# A minibinder against a 4Fe-4S dicluster protein

## The starting design

The target is a 4Fe-4S dicluster domain-containing protein from an Aerophobetes bacterium, and the binder is a helical miniprotein of 71 residues.

Target sequence: MKSKRGFRKVLVVEPDECGACRICEVVCSLIREGECNPAKSRIQILRREMLEVPLICQQCEVLFCASVCSKGAIVRDENTGAVLVDEKLCNGCGICIEACPFKAVFYDSKEKKVLICDLCRGNPQCVEWCPRESLQYLPGTASFRRKKTKGAQKCFLLLNEIRRGISKKIQIITKSKAS

Starting binder sequence: QPSSLEEALEEVEEMIKESKFSDKKKEKKLKILRLMYRYVKKKGEEEYYELFLRMLRYMVNFFKKYPHRLR

Predicted complex (target, then binder):
């Protein structure tokens, strides 16, 4: 409970505001892994032409990632609602990556470990560094929870649209090479 | 090269120092920028240099256009 009235704060993602500057990836990887390396970030910006979607854990009410984890390594932090991975229990199998509807579970192949945003234990630095305020950390009032839900829905739809756009790009490139 | 990165870093640091952020927030942001700089210089790889420089230049251009966002 982060708010005075027991409203746990929520991470709200507004993808329409994202400019794909990737500052959040650099900050996250620095804070969490000691490296300015987007491959080790627990937020990644998926971009296709004019579409951008931040891929970051949405702290779902039903944790599909936890439900498929045979090692019990994925739990919710009751204080923040963040999804935590116990690295001592995690075997790096990666099944949770496939279970996430927001594609927000990442894998560090070099360290062989799963990366999931943990909200920086209640002080998300990606929010602090987002110049466009595409990422916000707000009291979990009914109004802001609705904003979070709408933002998550936008992220889900954009993710699907980008996947279709990748297919269209391949077709366009083939057509443009036709003399 | 190094002067280009250092120049961009100094510009962003000055924008933060002159901003409406609380003193506590300013101090934290400046510390994080210096950690990023140290990492990039220690690593010495062109890819990280260009990423950090691009990031700093984005911040400079964005906050020149929207200075009210520095709060």
């Amino acid at each position: 409970m982060k708010s005075k009235r027991g409203f746990r704060k929520v991470l709200v993602v507004e993808p329409d505001e994202c400019g794909a500057c990737r500052i959040c990836e650099v900050v996250c990887s620095l804070i969490r892994e000691g490296e300015c390396n987007p491959a080790k970030s627990r937020i990644q910006i998926l971009r296709r032409e004019m579409l951008e979607v931040p891929l970051i854990c949405q702290q779902c009410e039903v944790l599909f990632c936890a439900s498929v984890c045979s090692k019990g390594a994925i739990v919710r932090d009751e204080n923040t609602g963040a999804v935590l991975v116990d690295e001592k229990l995690c075997n790096g199998c990666g099944i949770c990556i496939e279970a996430c509807p927001f594609k927000a579970v990442f894998y560090d192949s070099k360290e062989k470990k799963v990366l999931i945003c943990d909200l920086c234990r209640g002080n998300p630095q990606c929010v602090e560094w987002c110049p466009r305020e595409s990422l916000q950390y707000l009291p979990g009032t009914a109004s802001f929870r609705r904003k979070k839900t709408k933002g998550a829905q936008k992220c889900f739809l954009l993710l699907n649209e980008i996947r279709r756009g990748i297919s269209k790009k391949i077709q366009i490139i083939t057509k443009s090479k036709a003399s | 090269q190094p002067s280009s990165l250092e120049e961009a870093l100094e510009e962003v640091e000055e924008m933060i120092k002159e901003s409406k952020f609380s003193d506590k927030k300013k101090e934290k942001k400046l510390k994080i920028l210096r950690l990023m700089y140290r990492y990039v210089k220690k690593k010495g790889e062109e890819e990280y240099y260009e990423l950090f420089l691009r990031m700093l230049r984005y911040m400079v251009n964005f906050f020149k256009k929207y200075p009210h966002r520095l709060r």

All structures and binding effects here are computed and would need experiments to confirm them.

The binder docks mainly through helices 2 and 3. Its I32, L33, L35, M36, L51, M55 and M59 cover a hydrophobic surface formed by target I23, V26, V27, L30, I31 and W129. On one side, binder Y39 and Y48 meet the target loop from E35 to P38. On the other, binder F62, F63 and R69 meet the loop containing target P131, while binder K25 and K29 reach target E128.

Each mutant adds one substitution to the best design so far and is compared with it. Residues belong to the binder unless marked as the target's.

## Charged contacts and the face of helix 2

R54K changes a helix 3 arginine that lies close to another positive charge, target R22. The mutant is predicted to bind worse and is set aside. The lysine makes no steady contact with the target. It keeps the positive charge, so this swap does not test removing the repulsion, and the contacts do not explain the loss.

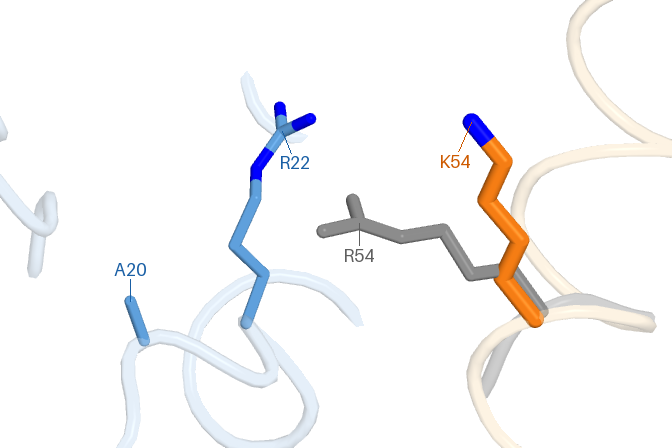
R54K near target A20 and R22, with the old side chain in gray, the new one in orange and target residues in blue. Throughout, dashed lines are the polar contacts of just the one model drawn; the description keeps to bonds found in a majority of the models.

K29E reverses the charge of a helix 2 lysine that hydrogen bonds to the backbone of target E128 and packs against target W129. Predicted affinity falls sharply, and the mutant cannot be placed on the target with confidence. Glutamate cannot donate that hydrogen bond and would probably be repelled by target E128. K29 stays.

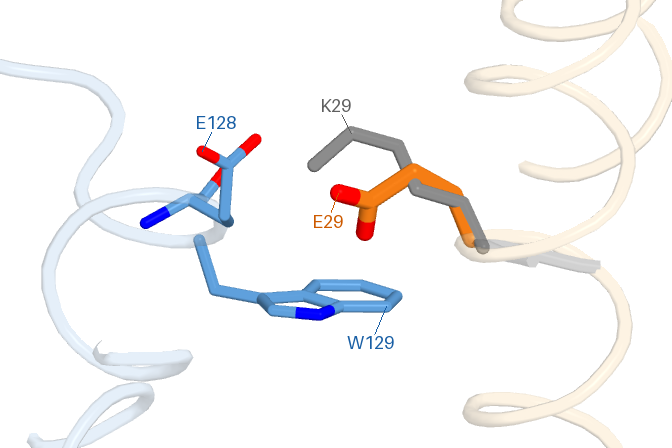
K29E, with the mutant laid onto the earlier design's pose, beside target E128 and W129.

M36, in the middle of the interface on helix 2, packs against target V26, V27, L30 and C36. M36F is predicted to be very damaging and is dropped. Phenylalanine touches the same residues, but hydrogen bonds disappear elsewhere, from Y48 to target N37 and from R69 to the backbone of target P131. The rigid ring may fit less well than flexible methionine and shift the binder.

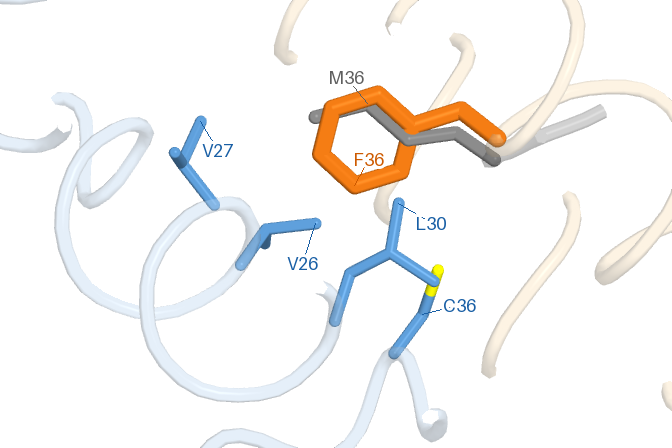
M36F among target V26, V27, L30 and C36.

L33T replaces a helix 2 leucine that rests on target W129. This mutant is predicted to bind far worse, so leucine remains. Threonine only grazes the tryptophan. Being shorter and more polar, it probably covers the ring poorly, and its branching near the backbone is less suited to a helix.

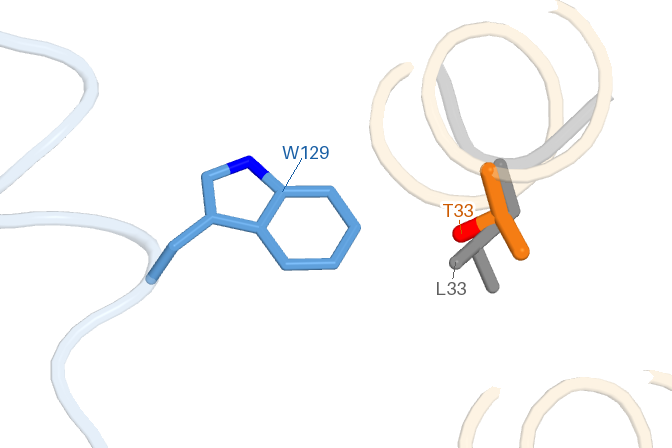
L33T beside target W129.

K25R alters the helix 2 lysine that forms a salt bridge with target E128. Predicted affinity rises, and the mutant becomes the best design so far. Arginine keeps the bridge, and K29 now also packs against target E128 and forms its own salt bridge with it. The longer, broader arginine may hold the glutamate where both residues can reach it.

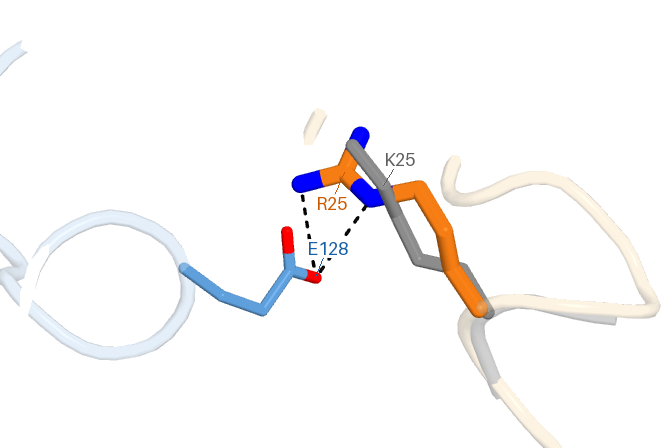
K25R beside target E128.

## The tyrosines of helices 2 and 3

In the K25R design, Y58 on helix 3 packs against target C21 and P131 and hydrogen bonds to target R132. Y58M is predicted to impair binding severely and is discarded. No reliable binding position emerges for it. Methionine has neither the flat ring nor the hydroxyl, and either loss could be responsible.

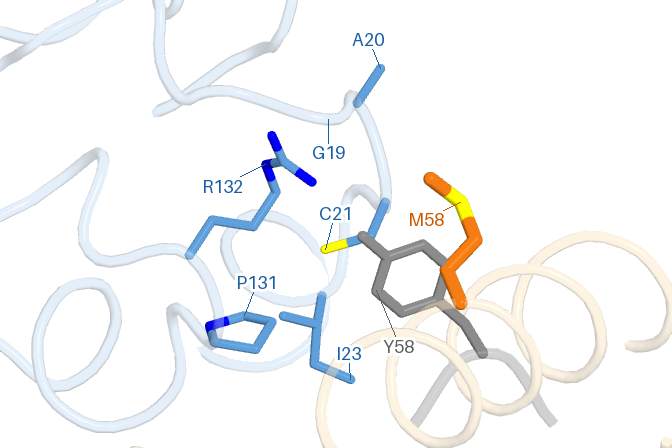
Y58M with target G19, A20, C21, I23, P131 and R132.

Y48N shortens a helix 3 tyrosine that both packs against target N37 and hydrogen bonds to it. The mutant is predicted to bind worse and is not kept. Asparagine loses these contacts and only brushes target C36. Although it can form hydrogen bonds, it is probably too small to fill the space beside this loop.

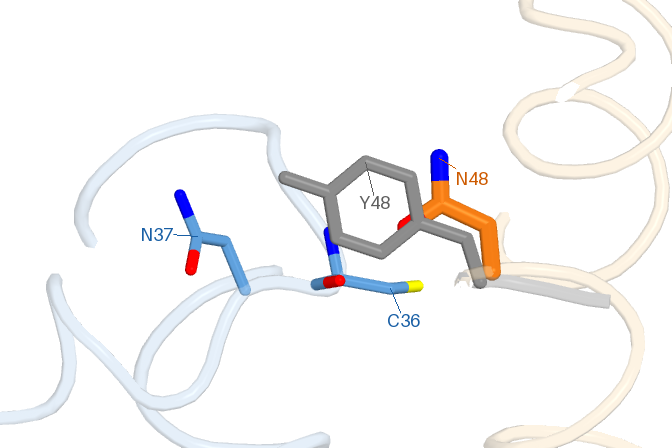
Y48N near target C36 and N37.

Y39F removes the hydroxyl from a helix 2 tyrosine lying against target E35 and C36. The substitution is predicted to be tolerated, with no clear gain, so tyrosine stays. Phenylalanine packs against the same residues, suggesting that the ring supplies the useful contact.

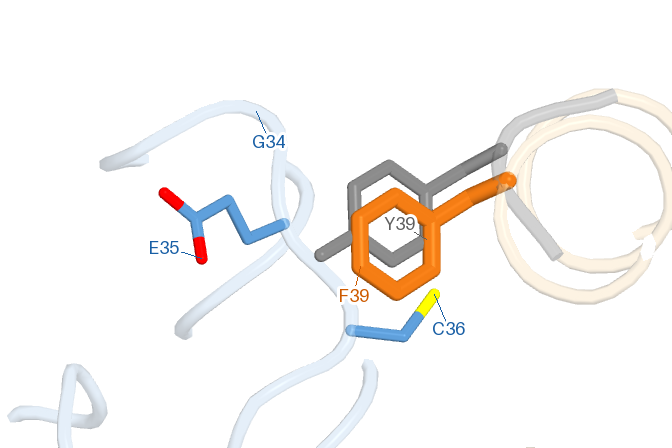
Y39F against target G34, E35 and C36.

Y39H puts a smaller, more polar ring in the same place against target E35 and C36. Predicted affinity falls, and the mutant is rejected. Histidine keeps the packing partners and adds a hydrogen bond to the backbone of target C36, while R69 loses its bond to the backbone of target P131. The new bond apparently does not make up for a smaller hydrophobic surface or the loss elsewhere.

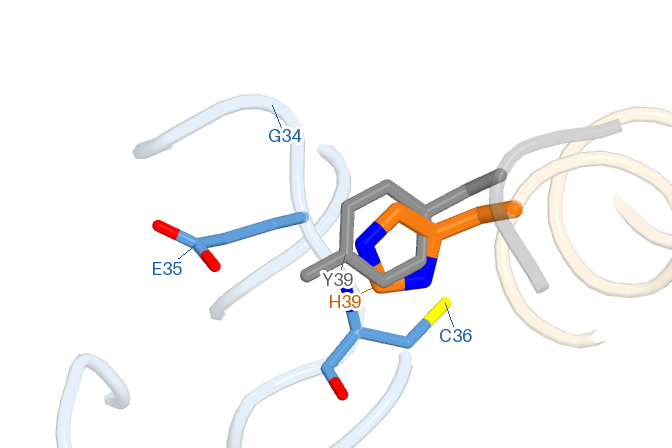
Y39H beside target G34, E35 and C36.

## Around the target loop from P131 to E133

R71, the binder's C-terminal residue, forms a salt bridge with target E133 in the best design so far. R71I is predicted to bind far worse and is left behind. Isoleucine finds no stable contact, and the hydrogen bond from R69 to the backbone of target P131 is lost too. The salt bridge may help tether the tail.

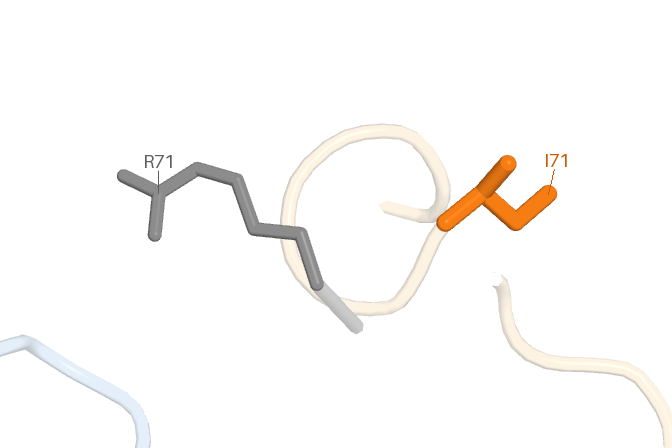
R71I, with the old binder laid onto the new pose and no target residue close enough to draw.

Y58F takes only the hydroxyl from the tyrosine that touches target C21, P131 and R132. Predicted affinity falls steeply, so Y58 is retained. The ring still packs against target C21 and P131, but the hydrogen bond to target R132 is gone. Together with Y58M, this points to the hydroxyl as important at this position.

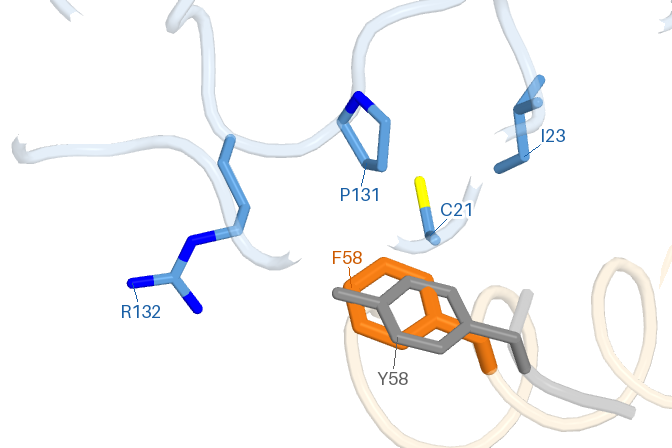
Y58F among target C21, I23, P131 and R132.

R71L swaps the arginine paired with target E133 for leucine. It is predicted to be highly damaging and is not adopted. Like isoleucine, leucine makes no lasting contact. This time R69 is not seen to lose its hydrogen bond, so the missing salt bridge is the likeliest shared cause.

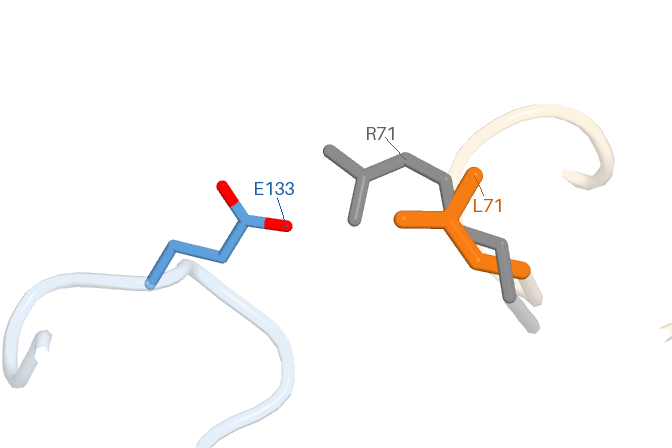
R71L near target E133.

F63Y adds a hydroxyl to a helix 3 ring that packs against target P131. The substitution is predicted to improve binding and joins K25R in the best design so far. Tyrosine keeps the proline contact, while R69 moves its hydrogen bond from the backbone of target P131 to that of target R132. The hydroxyl has no evident partner on the target, so the benefit may come indirectly through the position of the tail.

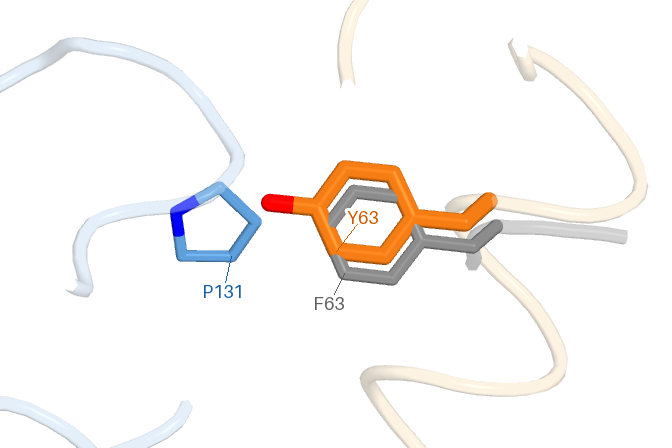
F63Y against target P131.

## Around target V26 and the loop from E35 to P38

L51V trims a helix 3 leucine that packs against target V26 and P38. The mutant is predicted to bind worse, and leucine is kept. Valine makes only a glancing contact with target V26 and no longer reaches target P38, probably leaving a gap in the hydrophobic packing.

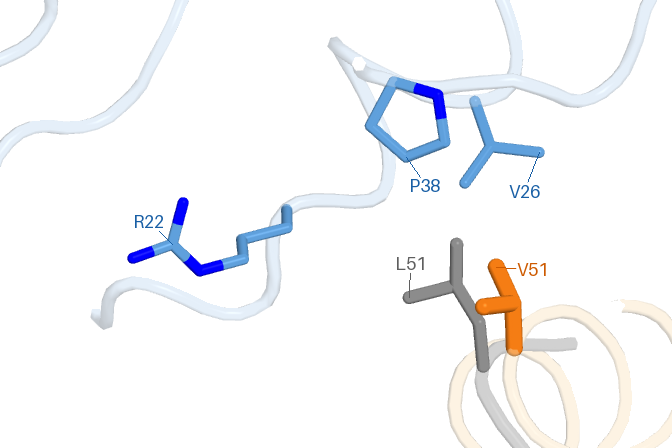
L51V with target R22, V26 and P38.

Y39W enlarges the ring that lies against target E35 and C36. It is predicted to be advantageous and is carried forward with K25R and F63Y. Tryptophan keeps both contacts, and neighboring V40 now packs against target C36 as well. A broad, mostly nonpolar ring seems to suit this loop, which fits the level result for phenylalanine and the decline with histidine.

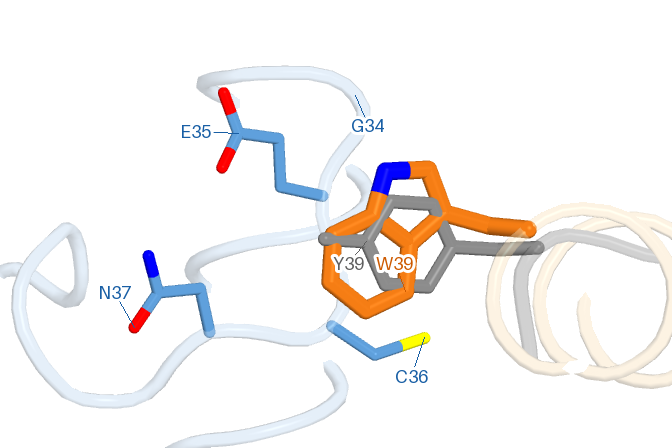
Y39W against target G34, E35, C36 and N37.

M36E introduces a charge where methionine contacts target V26, V27, L30 and C36. Predicted affinity falls a long way, and methionine stays. Glutamate still touches target L30 and C36 but loses both valines. Packing also disappears between V40 and target C36, L51 and target R22, and M55 and target W129. A carboxylate is costly to bury on a hydrophobic surface and probably unsettles the surrounding interface.

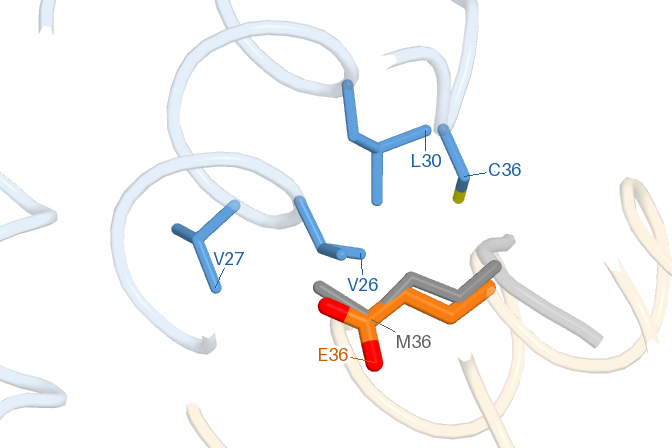
M36E among target V26, V27, L30 and C36.

Y48H substitutes histidine for the tyrosine that packs against and hydrogen bonds to target N37. Predicted affinity is about unchanged, and the substitution is not taken up. Histidine keeps the packing without the hydrogen bond. Set beside Y48N, this suggests that a ring against target N37 matters more than the bond.

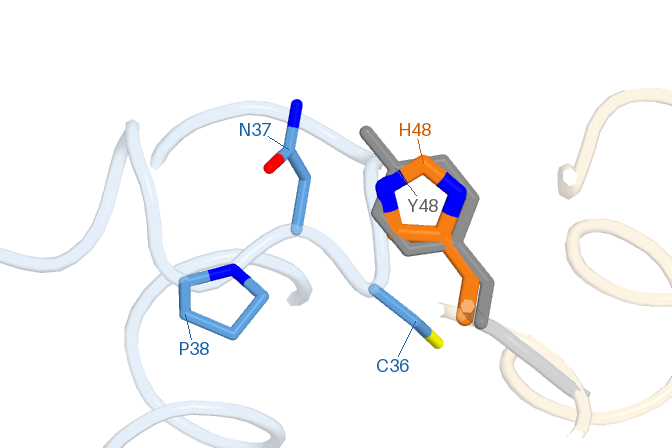
Y48H near target C36, N37 and P38.

## The end of helix 3

K64R changes a lysine that has no steady contact with the target. It is predicted to be tolerated but brings no advantage, so K64 remains. Arginine does not engage the target either, as might be expected when a similar side chain is swapped in outside the interface.

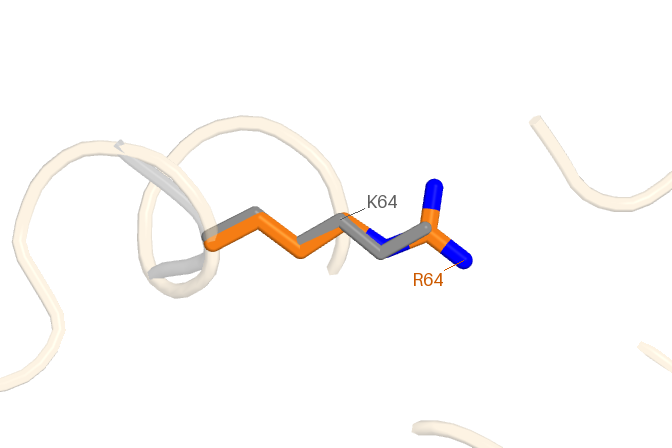
K64R, with no target residue near enough to be drawn.

## The whole interface

The best design overall carries K25R, Y39W and F63Y. It is predicted to bind far better than the starting design, and its interface is modelled with confidence.

Final binder sequence: QPSSLEEALEEVEEMIKESKFSDKRKEKKLKILRLMYRWVKKKGEEEYYELFLRMLRYMVNFYKKYPHRLR

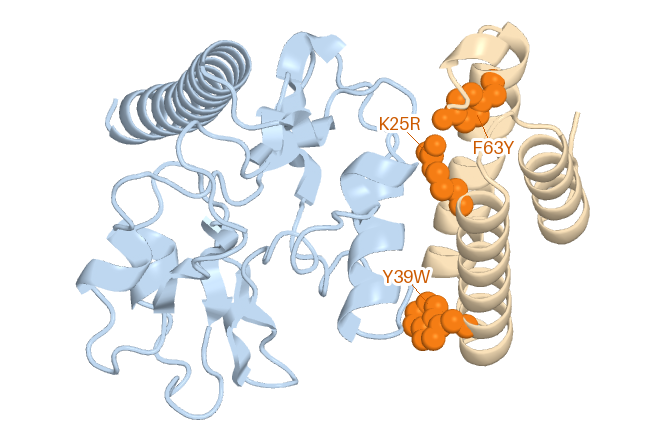
The final complex, with the target in pale blue, the binder in pale orange and the side chains that differ from the start as orange spheres.

At the center, the predictions favor nonpolar side chains long enough to reach the target: L33 on target W129, flexible M36 over target V26, V27 and L30, and L51 between target V26 and P38. I32, L35, M55, M59 and F62 add packing but were not varied.

Along the target loops, the predictions favor rings. Tryptophan does best of the residues tried at position 39, tyrosine or histidine serves at 48, and tyrosine is preferred at 58 and 63. The Y58 hydroxyl appears important, although its hydrogen bond to target R132 is absent from the starting and final models. At the acidic edges, positive charges are favored, with R25 and K29 facing target E128 and R71 facing target E133. Arginine is also preferred to lysine at 54, for unclear reasons.

The changes to avoid, on these predictions, are shorter side chains at 33 and 51, a rigid ring or a charge at 36, a small polar ring at 39, loss of the ring at 48 or the hydroxyl at 58, an acid at 29, and an aliphatic residue in place of R71.